The target was a HEAT repeat domain-containing protein from Bacteroidota, possibly a single domain of it: MTKAESIKKLLHSNVKEQIVEGLKEFEQHRFVELIPELLHLYEQNDDDINRIIIFLLTNMKQKNGVDILVQSLKTLSSLNKHPELIRVCWENGLNYSSYLDFFAELFTQSSYEIALEAFTVIEENIENANQQQVEACIKVLQNAENNISPMLQSLYKELMLLLEHRINSY

The starting binder was a nanobody, numbered sequentially along its chain: QVQLVESGGGLVQAGGSLRLSCAASRSRLSDYDVGWYRQAPGKQRELVADISRGGSTNYADSVKGRFTIARDNAKNTAYLQMNSLKPEDTAVYYCNAALDRDTGFGLWGQGTQVTVSS

The predicted pose of the binder on its target:
Amino acid sequence: MTKAESIKKLLHSNVKEQIVEGLKEFEQHRFVELIPELLHLYEQNDDDINRIIIFLLTNMKQKNGVDILVQSLKTLSSLNKHPELIRVCWENGLNYSSYLDFFAELFTQSSYEIALEAFTVIEENIENANQQQVEACIKVLQNAENNISPMLQSLYKELMLLLEHRINSY
Amino acid sequence: QVQLVESGGGLVQAGGSLRLSCAASRSRLSDYDVGWYRQAPGKQRELVADISRGGSTNYADSVKGRFTIARDNAKNTAYLQMNSLKPEDTAVYYCNAALDRDTGFGLWGQGTQVTVSS
């Protein structure tokens, strides 16, 4: 049994102490292929376990974990209830510039709290983005313009100004 | 990147005071219980004081009445006020932000030296 398989077995336990041990082993080994398992566990809604998962994802340093994390977030049906999972994406300091369009979609489709976190991810990553990535982000926002919640109108204008300023700098 | 930064250490005469600060840059300190630990050369690291996220404080017997721990969640900072310092308080002081004390998850600072001369 590989170390990753043994960690996965612990995370699937019905015993909270074994789940916590699996999370400690994850912290030590940082196998990014187990990130989907963390998000599956997150949906079990144990507050103590979920605080640990947020801690682990916020302190993730592996650049190759970005794609896996974003793909896991895209499949999470409850994402709109968890602004803290979006906050991870700007708190951990990794490069999300390839996903600005995804965060723009979240911005347009969500509550103010989710939209503010998505805005912050875009803002923190815009200097790392290439022209095509910024253009794709603008297109998502423009396509949603007539459906933007009144509560988000001021933030939408601020985001468009940020992106338009960046476009002019290429 | 360093998530906890201690400051305020230094050299001080016996009977003097120092105020240590622990600032978090990427984590919300309000999510953690904060503790100050110290380690003198050749000794085990020991808990000096802690403050829960709810504000409850605890102190080691050796520092009760002399040290005060506080937190300012709006500034994302915790403090250790150290009064009536003694040479035996000489140590490296570490800030710890504990997510859950029973599981051991948390953040550690790199430490700040406190030296109390006689």

The site was largely helical, with the target's hydrophobic Leu23, Ile52, Phe55 and Leu56 flanked by its charged Lys24, Glu27 and Arg51. The binder covered this patch with Leu99, Phe105 and Leu107 from CDR3 and Tyr32 from CDR1, while its Arg26 hydrogen-bonded to the backbone of the target's Trp90 and Glu91.

All structures and binding outcomes here were computed, not measured. Each candidate was made from, and compared with, the best design so far, called the incumbent.

## Candidate 1: Leu99Phe and Gly106Ser

The variant carrying Leu99Phe and Gly106Ser, both in CDR3, showed far poorer predicted binding. Leu99 had packed against the target's Arg51, Ile52 and Phe55, with a backbone hydrogen bond to Arg51, whereas Gly106 had only grazed Phe55. The variant could not be placed reliably, and this candidate alone could not distinguish the two changes.

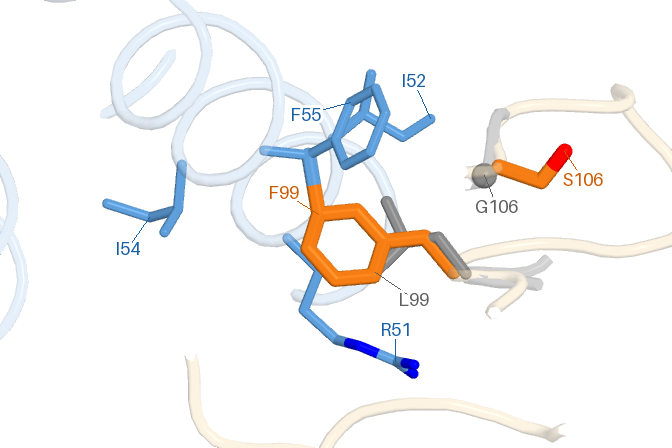
Leu99Phe and Gly106Ser by the target's Arg51, Ile52, Ile54 and Phe55, with old side chains gray, new ones orange and target residues blue. Dashes in these pictures mark polar contacts in a single prediction; the text follows the consensus of the predictions, so the two can differ.

## Candidate 2: Leu99Phe

With Leu99Phe alone, the binder's affinity was predicted to fall steeply. Again no dependable pose emerged, so this change sufficed without the serine. Phenylalanine is hydrophobic like leucine, but its larger, flat ring may have fitted poorly among the target's Arg51, Ile52 and Phe55.

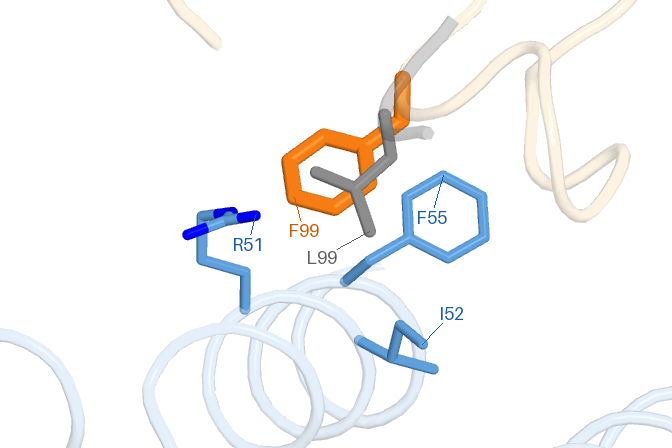
Leu99Phe beside the target's Arg51, Ile52 and Phe55.

## Candidate 3: Asp100Asn

Versus the incumbent, Asp100Asn was modelled to bind about equally well and was not kept. This CDR3 aspartate had brushed the target's Arg51, and the asparagine brushed both Arg51 and Asp48. Elsewhere, the binder's Arg28 gained packing against the target's Arg87. Such a peripheral charge apparently mattered little.

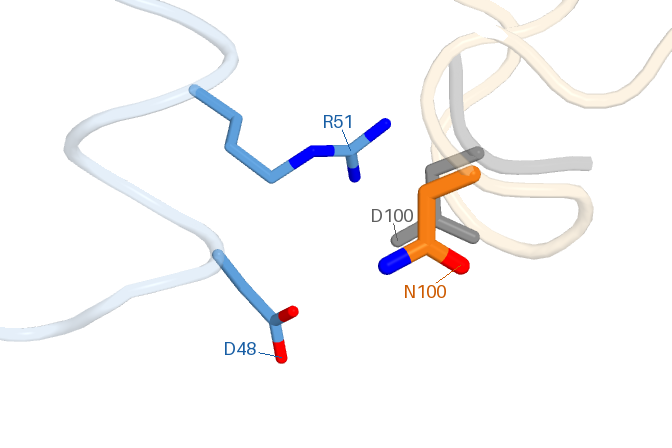
Asp100Asn near the target's Asp48 and Arg51.

## Candidate 4: Gly104Asn and Gly106Ser

Applied together, Gly104Asn and Gly106Ser were predicted to benefit binding, and this candidate became the incumbent. Gly104 had made no consistent contact, while Asn104 lightly touched the target's Lys24 and Glu27. Ser106 grazed Phe55 as glycine had. The binder's Thr103 lost its packing on the target's Val20 and its backbone hydrogen bond to Lys24.

These contacts did not explain the gain. Replacing two flexible glycines may have steadied CDR3, but neither change could be credited alone.

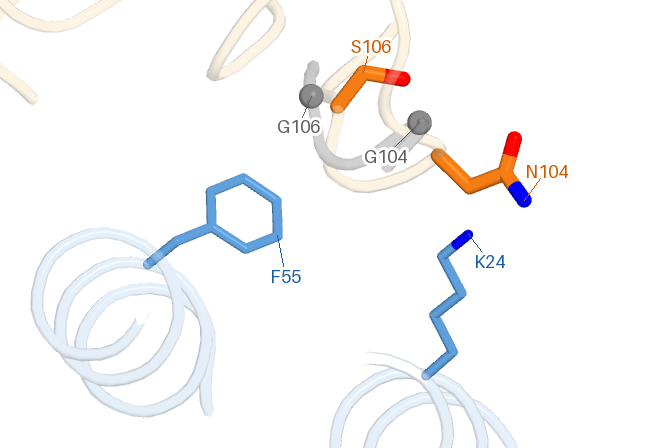
Gly104Asn and Gly106Ser with the target's Lys24 and Phe55.

## Candidate 5: Leu99Phe

On the new incumbent, the Leu99Phe change severely hurt predicted binding. Leucine's hold on the target's Arg51, Ile52 and Phe55 gave way to an uncertain pose. The altered loop had evidently not made the ring any more acceptable.

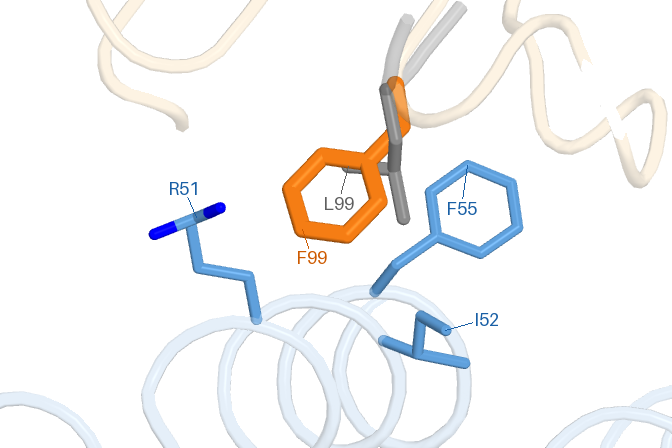
Leu99Phe with the target's Arg51, Ile52 and Phe55.

## Candidate 6: Arg53Pro

Arg53Pro was expected to weaken binding and was set aside. This CDR2 arginine had lain near the target's Arg51, a potentially repulsive pairing, and proline made no lasting contact. Any relief from removing the charge was perhaps outweighed by proline's constraint on the backbone or the loss of a long side chain.

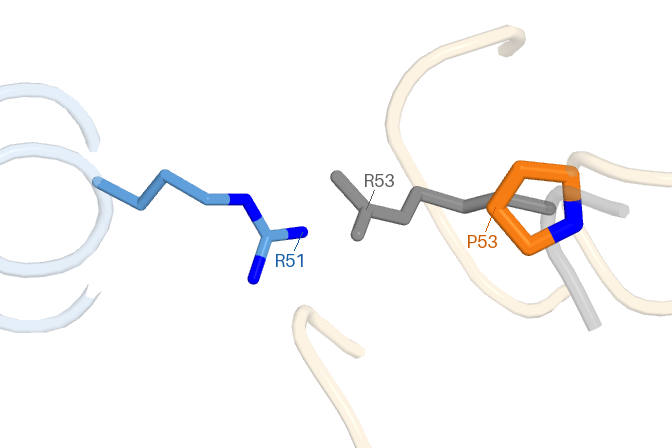
Arg53Pro near the target's Arg51.

## Candidate 7: Leu99Arg

The Leu99Arg variant showed much poorer predicted binding, with no trustworthy pose. Where leucine had packed, arginine would have brought a positive charge against the target's Arg51 and its nonpolar Ile52 and Phe55. Together with the phenylalanine results, this suggested that both shape and hydrophobicity mattered here.

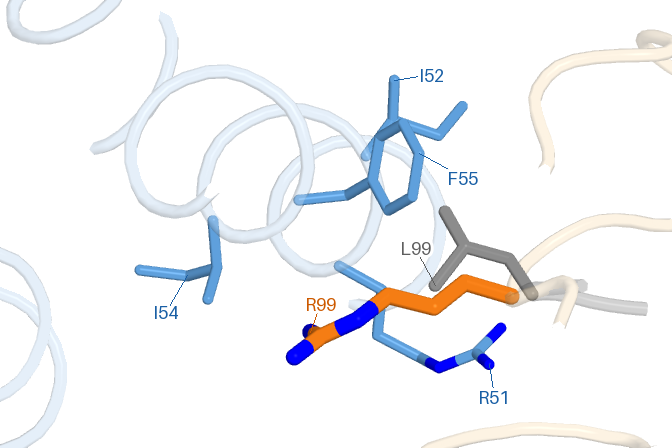
Leu99Arg laid onto the incumbent's pose, with the target's Arg51, Ile52, Ile54 and Phe55.

## Candidate 8: Phe105Lys

When the binder carried Phe105Lys, its computed affinity dropped sharply. From CDR3, Phe105 had packed against the target's Leu23, Lys24, Glu27, Ile52, Phe55 and Leu56, but the lysine variant found no convincing position. A slender, charged side chain was probably a poor substitute in this largely hydrophobic pocket.

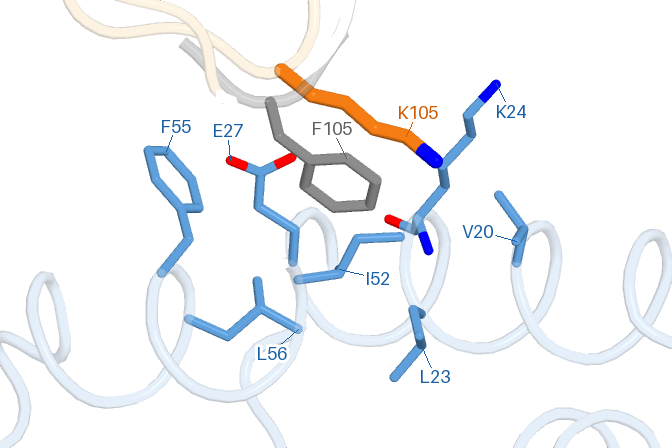
Phe105Lys laid onto the incumbent's pose, among the target's Val20, Leu23, Lys24, Glu27, Ile52, Phe55 and Leu56.

## Candidate 9: Asp33Leu

Compared with the incumbent, Asp33Leu was predicted to bind better, and it was carried forward. Neither residue at this CDR1 position kept in contact with the target, so the contacts offered no explanation. Leucine may have acted indirectly, by supporting the binder's own loops.

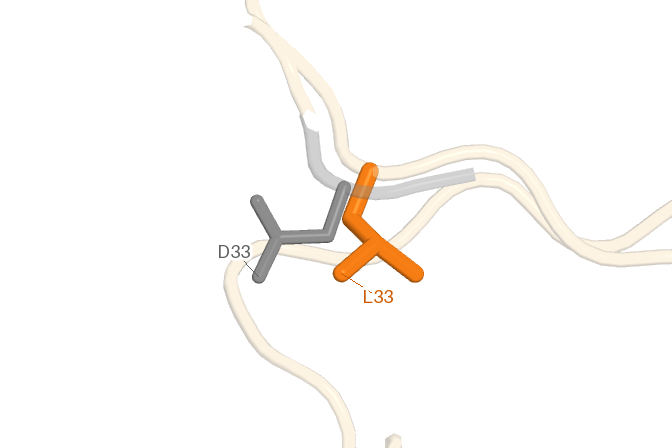
Asp33Leu, with no target residue close enough to be drawn.

## Candidate 10: Leu99Phe

Applied to the Leu33 incumbent, Leu99Phe was predicted to be highly detrimental. This time the ring did pack against the target's Arg51, Ile52 and Phe55, as leucine had, and the binder's Arg53 gained packing on Arg51. The contacts therefore did not account for the loss, although a poorer fit against the same partners remained plausible.

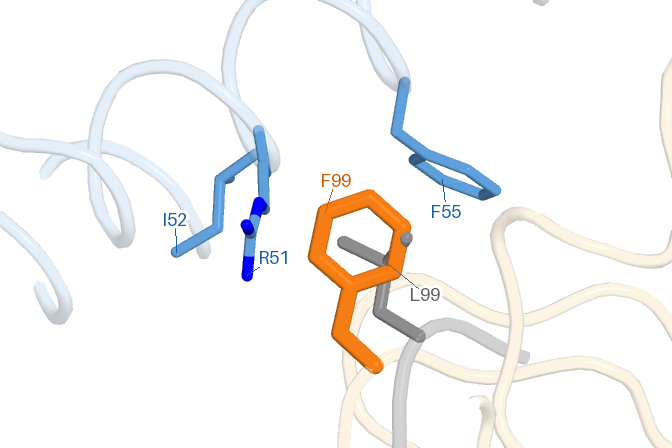
Leu99Phe against the target's Arg51, Ile52 and Phe55.

## Candidate 11: Arg53Glu

The Arg53Glu change was roughly neutral for predicted binding and was not adopted. It replaced the like-charge pairing with the target's Arg51 by a salt bridge. Exposed salt bridges often yield little, since water competes for both partners. With either charge tolerated, proline's earlier cost seemed more likely structural than electrostatic.

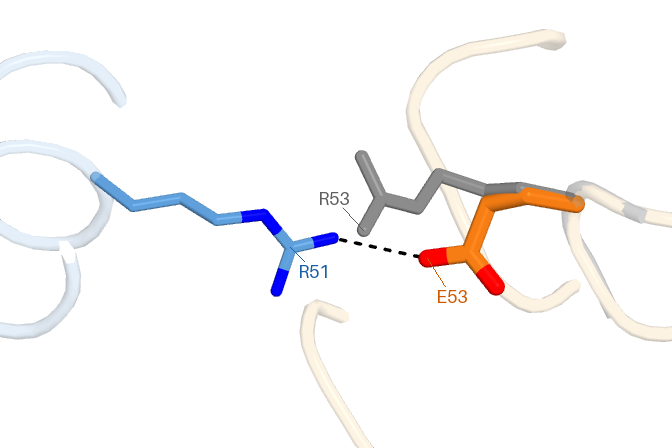
Arg53Glu beside the target's Arg51.

## Candidate 12: Ser27Thr

Ser27Thr was expected to leave binding about as it was, so the incumbent stood. In CDR1, serine had skimmed the target's Thr58 and Glu91, and threonine skimmed only Glu91. The binder's Gln1 traded a backbone hydrogen bond with the target's Asn92 for a hydrogen bond to Lys61, while the binder's Arg26 lost its packing on Glu91. This edge apparently tolerated small rearrangements.

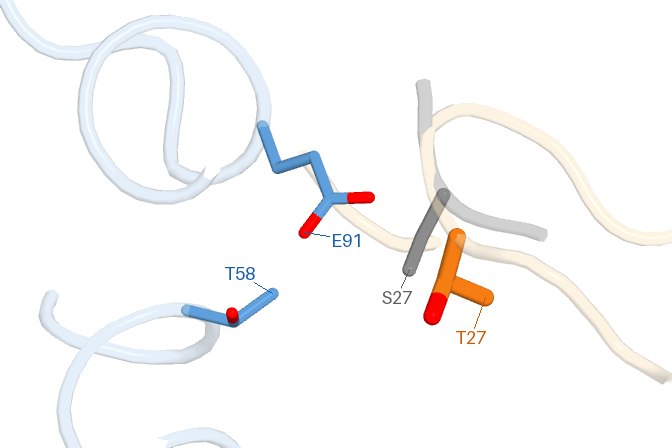
Ser27Thr near the target's Thr58 and Glu91.

## Candidate 13: Phe105Ala

The Phe105Ala variant showed far weaker predicted binding and could not be positioned with confidence. Alanine's methyl group would have left the pocket around the target's Leu23, Ile52, Phe55 and Leu56 mostly empty. Since no charge was introduced, the loss pointed to the ring's packing itself.

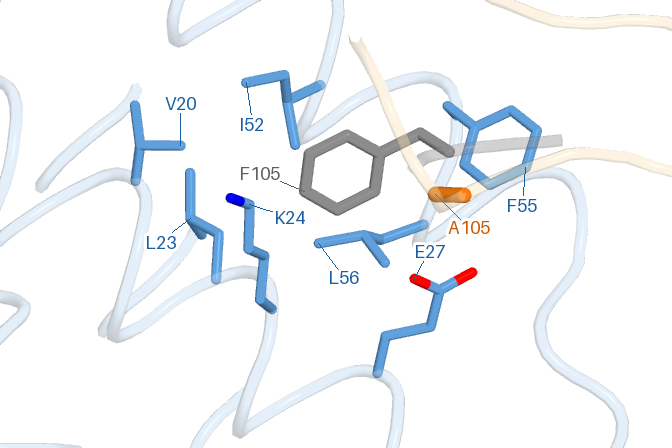
Phe105Ala laid onto the incumbent's pose, with the target's Val20, Leu23, Lys24, Glu27, Ile52, Phe55 and Leu56.

## Candidate 14: Phe105Met

With Phe105Met, the binder's affinity was predicted to fall, though less than with lysine or alanine. Methionine kept the packing against the target's Lys24, Glu27, Ile52 and Phe55 but lost Leu23 and Leu56. The binder's Gln1 also lost its backbone hydrogen bond with the target's Asn92. A flexible hydrophobic chain seemed to fill only part of the ring's space, and Phe105 was retained.

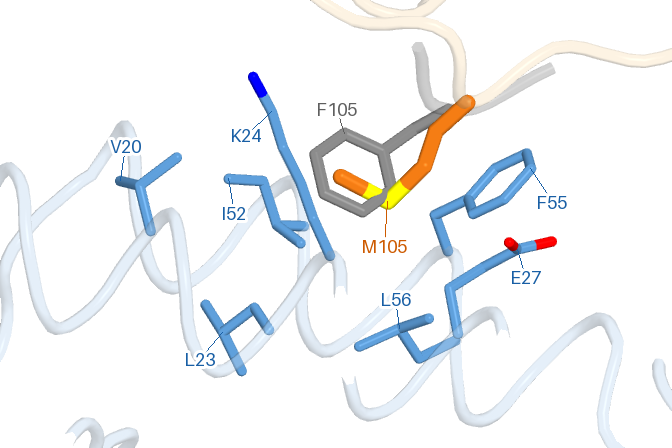
Phe105Met among the target's Val20, Leu23, Lys24, Glu27, Ile52, Phe55 and Leu56.

## Candidate 15: Leu107Ala

Versus the incumbent, Leu107Ala was modelled to bind better, and it became the new incumbent. This CDR3 leucine had packed on the target's Phe55, which alanine only just reached. Meanwhile, the binder's Gln1 lost its backbone hydrogen bond with the target's Asn92, but gained packing on Asn59 and hydrogen bonds to the backbones of Thr58 and Met60. The smaller side chain may have let the binder's N-terminus settle against the target.

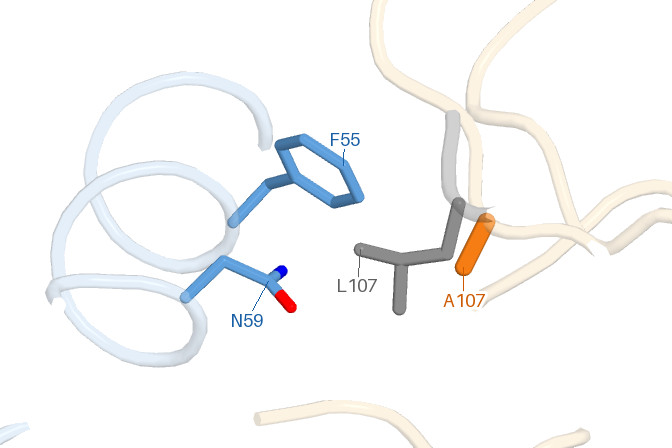
Leu107Ala with the target's Phe55 and Asn59.

## Candidate 16: Arg28Lys and Asn104Gly

Applied together, Arg28Lys and Asn104Gly were predicted to be detrimental, and both were discarded. In CDR1, lysine kept arginine's like-charge proximity to the target's Arg87 but not its packing there. In CDR3, glycine gave up asparagine's light touch on the target's Lys24. The binder's Arg53 also stopped packing on the target's Arg51. Either change could have been responsible.

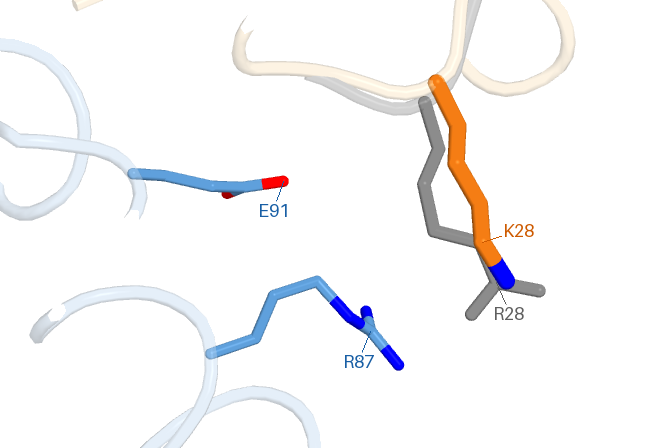
Arg28Lys near the target's Arg87 and Glu91.

## Candidate 17: Asp31Asn

The Asp31Asn change hurt predicted binding and was not kept. Both residues at this CDR1 position hydrogen-bonded through their backbone to the target's Arg51, so the contacts left the loss unexplained. Aspartate's charge may have offered longer-range attraction to Arg51 or helped shape the loop.

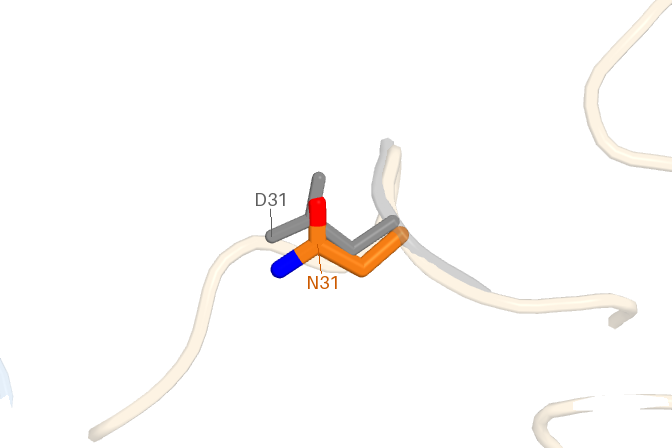
Asp31Asn, with no target residue drawn.

## The final design

Candidate 15 was the best overall, with a confidently modelled interface and far better predicted binding than the start. It combined Asp33Leu, Gly104Asn, Gly106Ser and Leu107Ala.

Its sequence was: QVQLVESGGGLVQAGGSLRLSCAASRSRLSDYLVGWYRQAPGKQRELVADISRGGSTNYADSVKGRFTIARDNAKNTAYLQMNSLKPEDTAVYYCNAALDRDTNFSAWGQGTQVTVSS

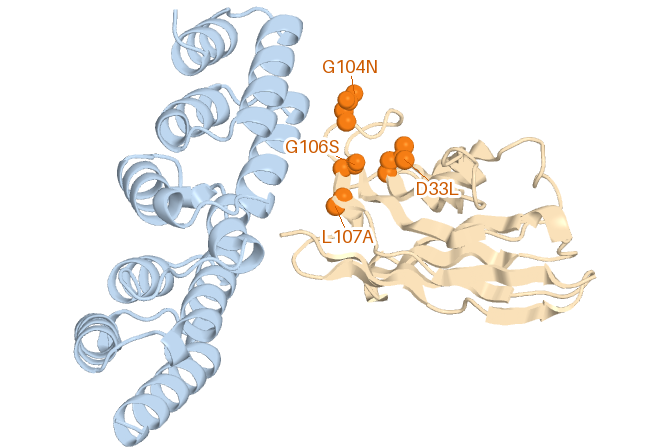
The final complex, with the target pale blue, the binder pale orange and side chains differing from the start as orange spheres.

## What the target wanted

Above all, the predictions favored two hydrophobic anchors in the binder's CDR3: leucine at 99, against the target's Arg51, Ile52 and Phe55, and phenylalanine at 105, reaching Leu23 and Leu56 as well. They disfavored an aromatic ring at 99, a smaller side chain at 105 and a positive charge at either.

Around these anchors, they favored a small residue at 107, leucine at 33, aspartate at 31, and Asn104 with Ser106 as a pair. Proline at 53 was best avoided, whereas reversing the charge there or neutralizing Asp100 made little difference.

The final model also had a polar rim, where the binder's Gln1 and Val2 hydrogen-bonded along the target's Thr58 to Met60, and its Arg26 formed a salt bridge with the target's Glu124. Those binder residues were never varied, so their importance remained untested. Overall, the predictions favored preserving the anchors' fit and adjusting their surroundings over adding bulk.